# Reading a Binder Interface on a PAS Domain-Containing Protein

The target is a PAS domain-containing protein from the Patescibacteria group.

Target sequence: MAEDTHHEHLIKELTQLLEPVLTGSPQAVYLYLDDTHKACNQKFADLIGYTSPEEWVANENPIDDVDEEDQERTVKAYMNASTNLKASEEKINLVKKDGEKISVEVIFVPLSYRNEIFVLHFIERR

Starting binder, 64 residues: MTREEYEETRERIRSKLADAFRNGDFYEGEPGWRLIREVAQLISQSPYEINLLEIFQEVLEEFR

Computed backbone of the complex, before any changes:
């Protein structure tokens, strides 16, 4: 309970600090701590067919946005960033809300904030 | 990696970000993507943690 409130506070604070990235970047971007504490810009919501960042954030199974064949590689890249603090780039398919598959490149970037490791994802359609 | 190599890598990242904000490259598609890739590569090469958020905040404070 206190941990969830703390993480809710952290994601809000970090989203504000990263506003120049989330709003200013021409890339689709999302920030992830866990399935229930995440944020994205409108460009990412648009890319995968959600109406708004809030609609995507409400989906507590974001791994479903990744094509099944690419899910393991995506999780491994996330864990490399969150555990080893290493950035990486992967070529994967995403699955839009309507089921359309799209090819993207994703750059995984770890960020340390208040003893938690967040991962920024920058996404460009191929 | 020695402390000096760490500091050099950190300064390279800071300098790239500062230049990109100054010249507008961060806000443009292809140059922005290239910047992100280059920063990611530098982070991956470092055996020590590079706190990108800290660097980003330093850069933003220099440019009002």
């Amino acid at each position: 309970m206190a941990e969830d409130t703390h993480h809710e506070h952290l994601i809000k604070e970090l989203t504000q600090l990263l506003e120049p990235v989330l709003t200013g970047s021409p890339q689709a971007v999302y920030l992830y701590l866990d399935d229930t504490h995440k944020a994205c810009n409108q460009k990412f919501a648009d890319l995968i067919g959600y109406t708004s960042p809030e609609e995507w954030v409400a989906n507590e199974n974001p791994i479903d946005d990744v094509d099944e064949e690419d899910q393991e590689r995506t999780v491994k890249a996330y864990m490399n960033a969150s555990t080893n603090l290493k950035a990486s780039e992967e070529k994967i398919n995403l699955v839009k809300k309507d089921g359309e598959k799209i090819s993207v490149e994703v750059i995984f970037v770890p960020l340390s904030y208040r003893n938690e490791i967040f991962v920024l994802h920058f996404i460009e359609r191929r | 990696m020695t402390r000096e190599e760490y500091e050099e890598t950190r300064e390279r990242i800071r300098s790239k970000l500062a230049d990109a904000f100054r010249n507008g490259d961060f806000y443009e598609g292809e140059p922005g993507w290239r910047l992100i890739r280059e920063v990611a590569q530098l982070i991956s090469q470092s055996p020590y943690e590079i706190n990108l958020l800290e660097i980003f905040q330093e850069v933003l404070e220099e440019f009002r």

Every structure and every effect on binding described here comes from a prediction model, not from a laboratory measurement.

## The binder's loop at F26 and the helix that follows

What happens if the binder's F26 gains a hydroxyl, as F26Y? In the starting design, which is the current lead, this loop residue rests against the target's V21 and S25. The swap is predicted to impair binding severely, so the lead stands. Y26 holds no lasting contact with the target, and nearby Y27 and G29 lose theirs to G24 and Q27. The ring is still there, so the added polar group may be what fits poorly, though the contacts don't prove it.

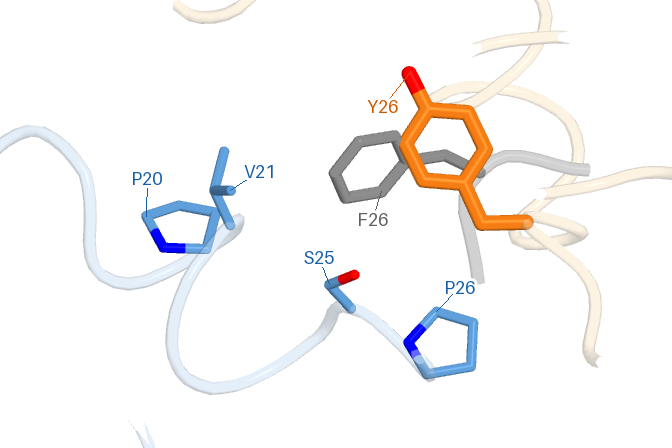
The F26Y swap, with the old side chain in gray, the new one in orange and the target's P20, V21, S25 and P26 in blue. Dashes in these pictures mark polar contacts in a single prediction; a bond that most other predictions lack is treated as absent in the text.

Can four swaps work together: E28I, R37K, A40E and F56Y? In the lead, E28 grazes the target's P26, R37 forms salt bridges with E89 and E105, A40 lightly meets A87 and I107, and F56 sits against L18 and V21. This design ranks far lower and is dropped. The model no longer settles on a placement for the binder, so no new contacts can be read. E40 would bring a charge beside nonpolar side chains, a possible burden, but the four effects can't be separated.

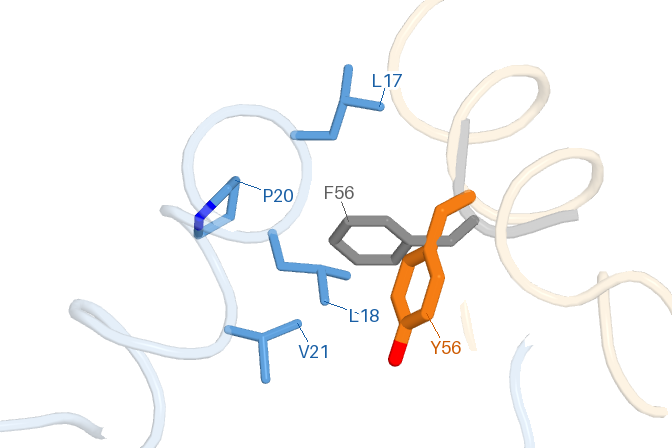
The F56Y swap laid onto the earlier pose, near the target's L17, L18, P20 and V21.

Would a long, charged side chain do at position 36? I36, on helix 2, lies against the target's I107 and F122, and the swap is I36R. The predicted effect is strongly negative, and the binder loses its reliable placement. With only one residue changed, the likely reason is simple: a positive charge is a poor match for a greasy patch.

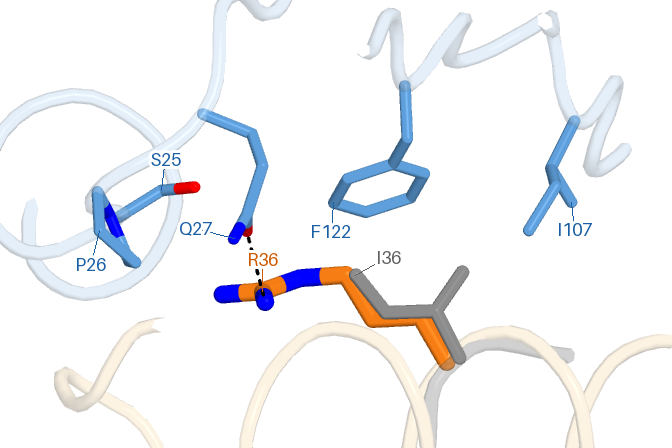
The I36R swap, with the target's S25, P26, Q27, I107 and F122.

Suppose the swaps mostly keep to nonpolar side chains: Y27W, I36F, I43V and L52T. The old residues touch G24 (Y27), I107 and F122 (I36), A87 (I43) and L111 (L52) on the target. Does the interface adapt? It is predicted to bind far worse, again without a dependable pose. T52 is smaller and more polar than leucine, which may weaken the contact with L111, but nothing here isolates it from the other three.

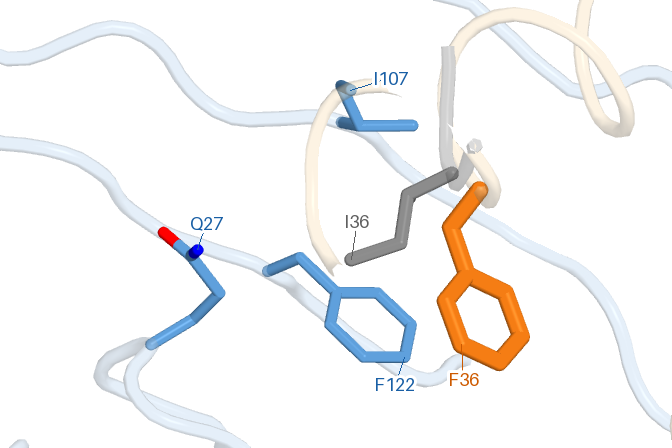
The I36F swap laid onto the earlier pose, beside the target's Q27, I107 and F122.

Now take R37D, A40I, L53I and L60V. R37 pairs with the target's E89 and E105, A40 makes light contact with A87 and I107, L53 nestles among L14, L111 and Y113, and L60 touches P20. Which matters most? The design can't say: it ranks far below the lead, and its pose is uncertain. D37 would set a negative charge opposite two acids, so repulsion is a plausible contributor, not a demonstrated one.

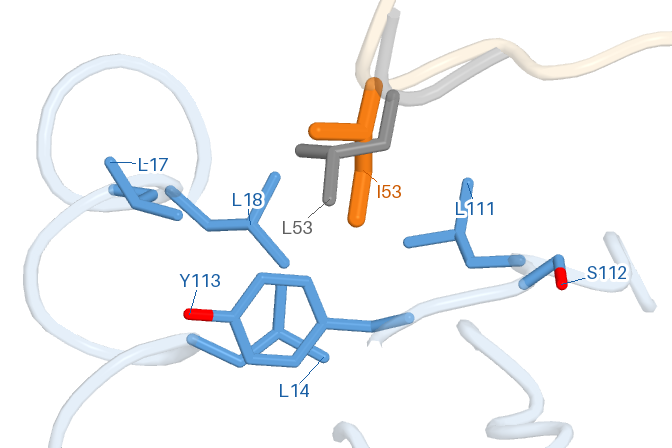
The L53I swap laid onto the earlier pose, among the target's L14, L17, L18, L111, S112 and Y113.

## Helix 3 and the charged pairing of R37

What if F56 alone becomes glutamate, F56E? The phenylalanine sits on helix 3, against the target's L18 and V21. Predicted binding drops sharply, and the lead is unchanged. E56 keeps only faint contact with L17, L18, P20 and V21, while Y27 and G29 lose their contacts with G24 and Q27. A charged side chain probably gains little from such nonpolar neighbors.

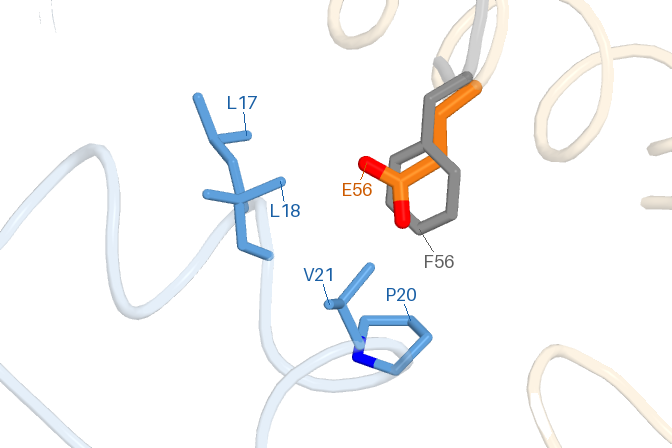
The F56E swap, with the target's L17, L18, P20 and V21.

Is R37 useful for its charge, or merely for being polar? R37Q puts that to the test, replacing the partner of the target's E89 and E105 with a neutral polar residue. The answer is a large predicted loss, and the binder has no trustworthy position. Glutamine can still hydrogen bond but can't form a salt bridge, so the positive charge itself seems to matter.

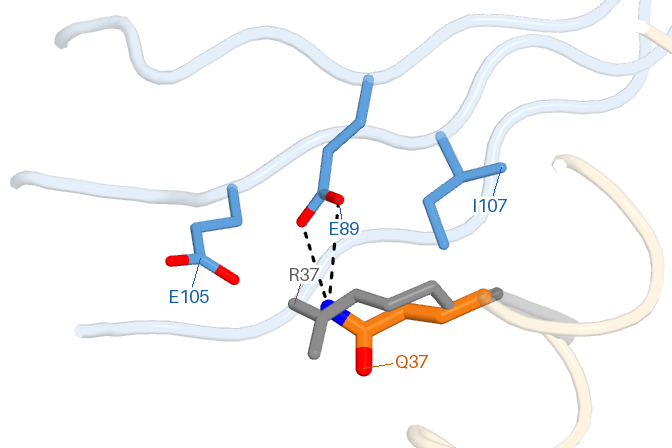
The R37Q swap, with the target's E89, E105 and I107.

L52, also on helix 3, leans on the target's L111. Could a glutamate stand there instead, as L52E? This design ranks far lower, with no settled pose to inspect. As a single swap, it suggests that a negative charge is unwelcome beside that leucine.

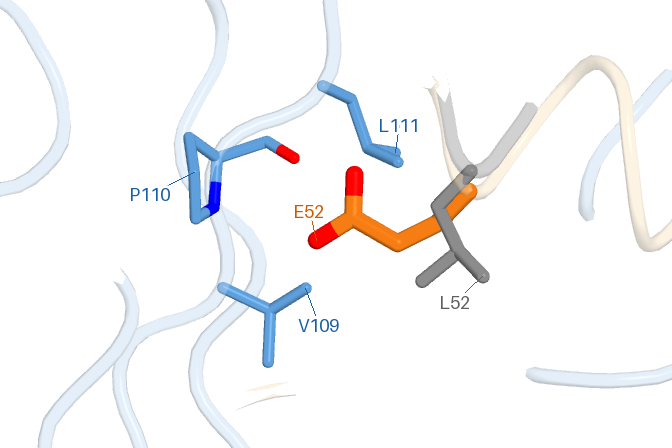
The L52E swap laid onto the earlier pose, near the target's V109, P110 and L111.

What of I36N, R37L, S44P and L52I in one design? I36 covers the target's I107 and F122, R37 pairs with E89 and E105, and L52 meets L111. S44 hydrogen bonds to K86 through its own backbone and to the backbone of A87 through its side chain. The combination is predicted to impair binding greatly, and its placement is lost. L37 has no charge to offer the two acids, and proline lacks a backbone N–H; either could hurt, but the design blends all four effects.

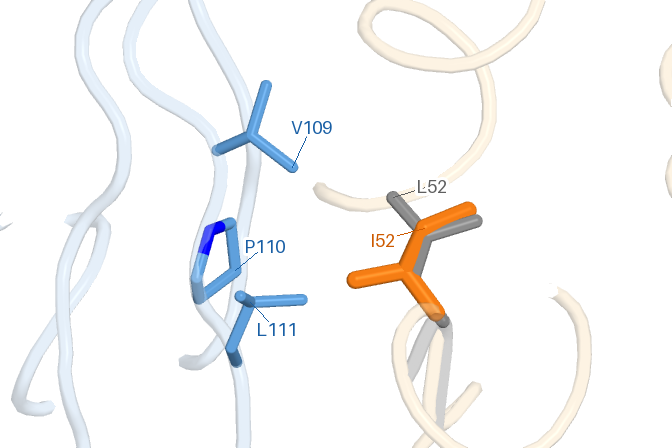
The L52I swap laid onto the earlier pose, near the target's V109, P110 and L111.

Do bulkier side chains fill the interface better? Try I36Y, R37Y, L53F and Q57M. The originals touch I107 and F122 (I36), E89 and E105 (R37), L14, L111 and Y113 (L53) and, lightly, L17 (Q57). Far from helping, the set ranks much lower, and the model can't place it confidently. Y37 gives up the positive charge, a likely cost, while the share owed to F53 or M57 stays unknown.

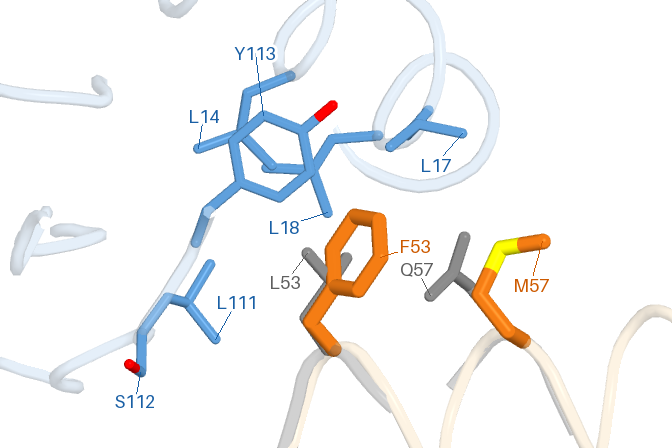
The L53F and Q57M swaps laid onto the earlier pose, with the target's L14, L17, L18, L111, S112 and Y113.

## The start of helix 2, beside E124

G29 has no side chain to reach the target; its backbone hydrogen bonds to Q27. What does G29R do? It is predicted to improve binding, and it becomes the current lead. R29 keeps the backbone bond to Q27, forms a salt bridge with the target's E124 and rests against P26. Opposite charges offer a likely explanation, and since this swap stands alone, the gain is its own.

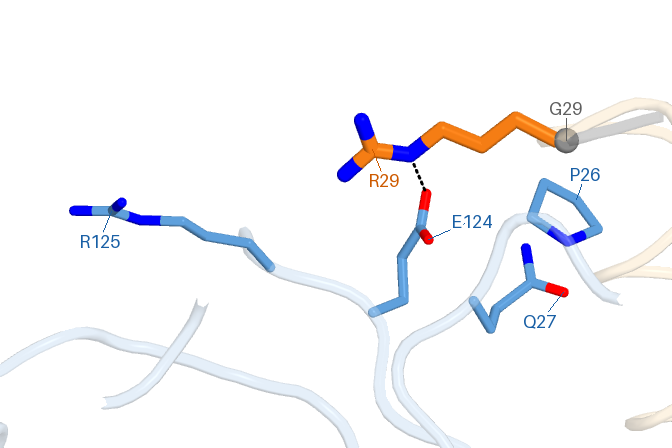
The G29R swap, with the target's P26, Q27, E124 and R125.

With R29 in place, are F26Y, I36A, R37K and L53M tolerated? F26 touches V21 and S25, I36 covers I107 and F122, R37 pairs with E89 and E105, and L53 now reaches L14, L18, L111 and Y113. The design falls far behind the new lead. Yet contacts remain: Y26's side chain hydrogen bonds to the backbones of P20 and V21, K37 keeps a salt bridge with E89 only, A36 touches F122 alone, and M53 loses L111 and Y113. Alanine's small size may leave I107 uncovered, but the four swaps share the result.

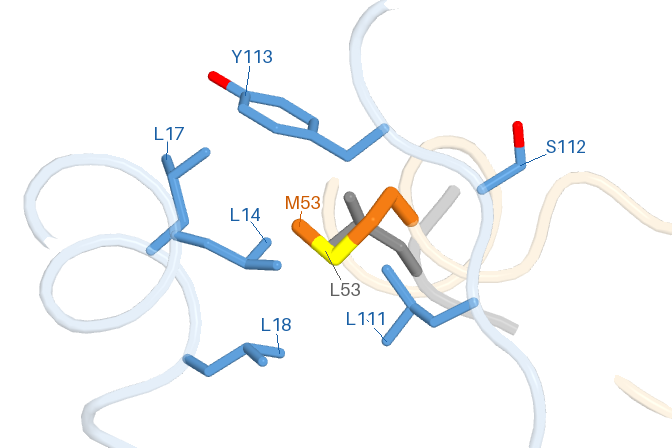
The L53M swap, with the target's L14, L17, L18, L111, S112 and Y113.

How about Y27D, R37Y, I43E and E49Q? Y27 meets G24, R37 bridges E89 and E105, I43 sits against A87, and E49 touches L85 and hydrogen bonds to S112. The predicted effect is heavily negative, and no firm pose survives. Losing the charge at 37 again fits the outcome, as does placing one at 43 beside an alanine, though neither is tested alone.

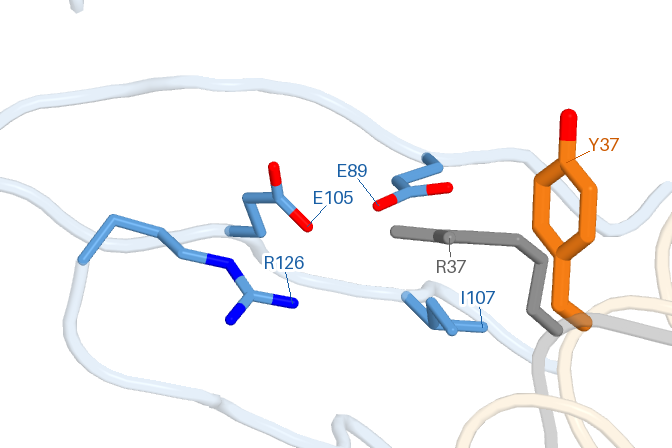
The R37Y swap laid onto the earlier pose, with the target's E89, E105, I107 and R126.

## The broad contact of W33 and the loops around it

W33 is the binder's widest contact, spanning the target's Q27, E105, I107, F122, I123 and E124, with a hydrogen bond to E105. Can it shrink to W33N, alongside F26V, Y27T and E28L? F26 touches V21 and S25, Y27 meets G24, and E28 skims P26. This design ranks far lower, without a dependable placement. Asparagine is too small to cover the same surface, a reasonable suspicion that the three loop swaps keep from being a conclusion.

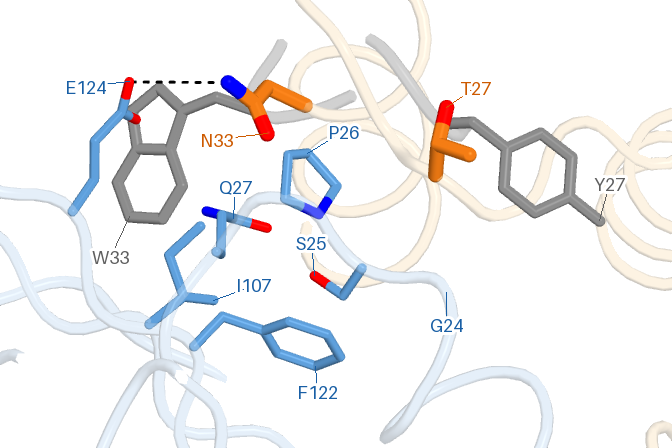
The W33N and Y27T swaps, with the target's G24, S25, P26, Q27, I107, F122 and E124.

What if the changes fall mainly in loops: F26Y, E28Y and P47V, plus L60R on helix 3? F26 touches V21 and S25, E28 and P47 only brush P26 and K86, and L60 rests on P20. Binding is predicted to be worse, though the drop is less severe than in many earlier designs. Y26 now makes only light contacts, while R60 still meets P20 and its side chain hydrogen bonds to the backbone of L17. Elsewhere, N51 lets go of S112 and L52 of V109. These gains and losses don't reveal which swap is to blame.

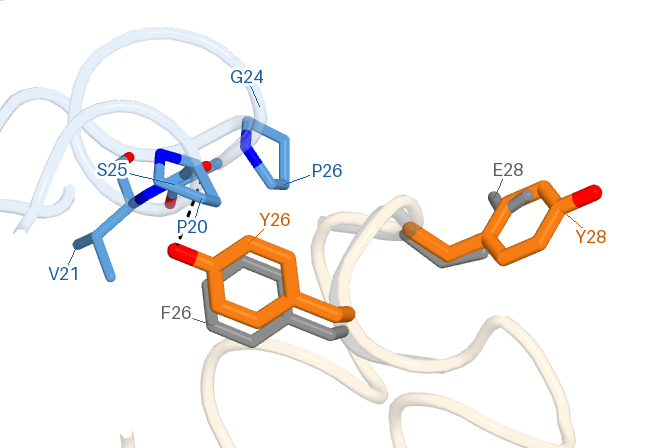
The F26Y and E28Y swaps, with the target's P20, V21, G24, S25 and P26.

And E28R, Y48D, E49P and L53T together? E28 grazes P26, Y48 has no lasting target contact, E49 touches L85 and hydrogen bonds to S112, and L53 lies among L14, L18, L111 and Y113. This design ranks higher, and all four swaps are carried forward. T53's side chain hydrogen bonds to the backbone of S112 and still touches Y113; P49 keeps L85; F56 gains L18 and L111, and Q57 gains L17. W33 and N51 lose hydrogen bonds, to E105 and S112. Threonine's smaller, polar side chain may suit this spot, but the gain belongs to the group.

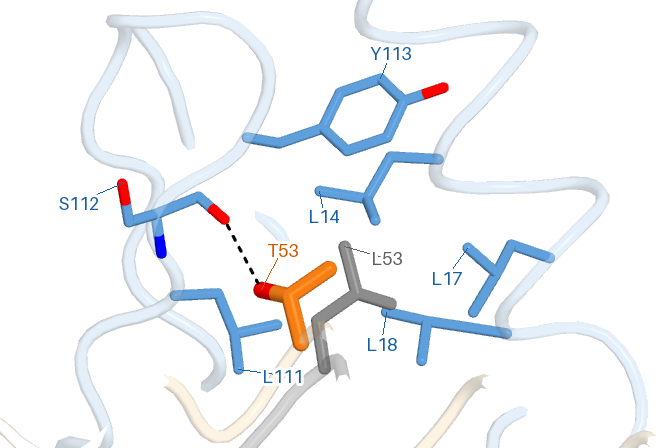
The L53T swap, with the target's L14, L17, L18, L111, S112 and Y113.

The best design overall is therefore the start plus E28R, G29R, Y48D, E49P and L53T, and it is predicted to bind far better than the start: MTREEYEETRERIRSKLADAFRNGDFYRREPGWRLIREVAQLISQSPDPINLTEIFQEVLEEFR

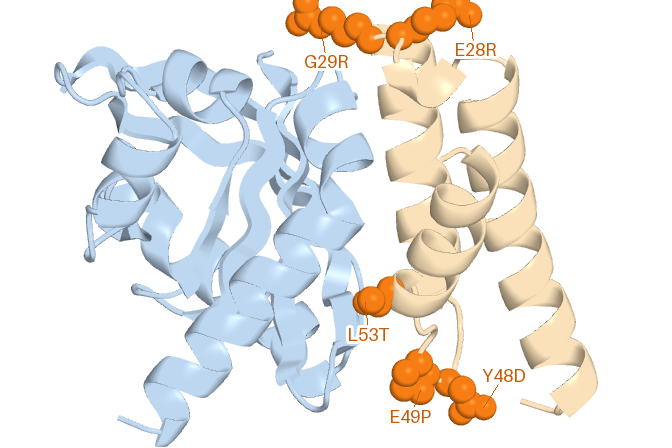
The whole final complex, with the target in pale blue, the binder in pale orange and the side chains that differ from the start as orange spheres.

## What this target wants from a binder

The predictions favor positive charge where the target shows acids: arginine at 29 facing E124, and arginine at 37 facing E89 and E105. Glutamine at 37 fails alone, and lysine appears only in losing groups, so its own effect is unsettled.

They also favor nonpolar side chains at 36, 52 and 56, against I107 and F122, L111, and L18 and V21. Single swaps to a charged residue cost dearly at all three. Phenylalanine is favored over tyrosine at 26, even though tyrosine can find contacts there.

W33 looks valuable for its breadth, but its replacement was never tested alone. Position 53 is more open: threonine sits in an improved group, while isoleucine, phenylalanine and methionine appear only in losing ones. The separate values of R28, D48 and P49 remain unknown.

What the predictions advise against is charge set on the greasy patches, and the loss of positive charge opposite the acids.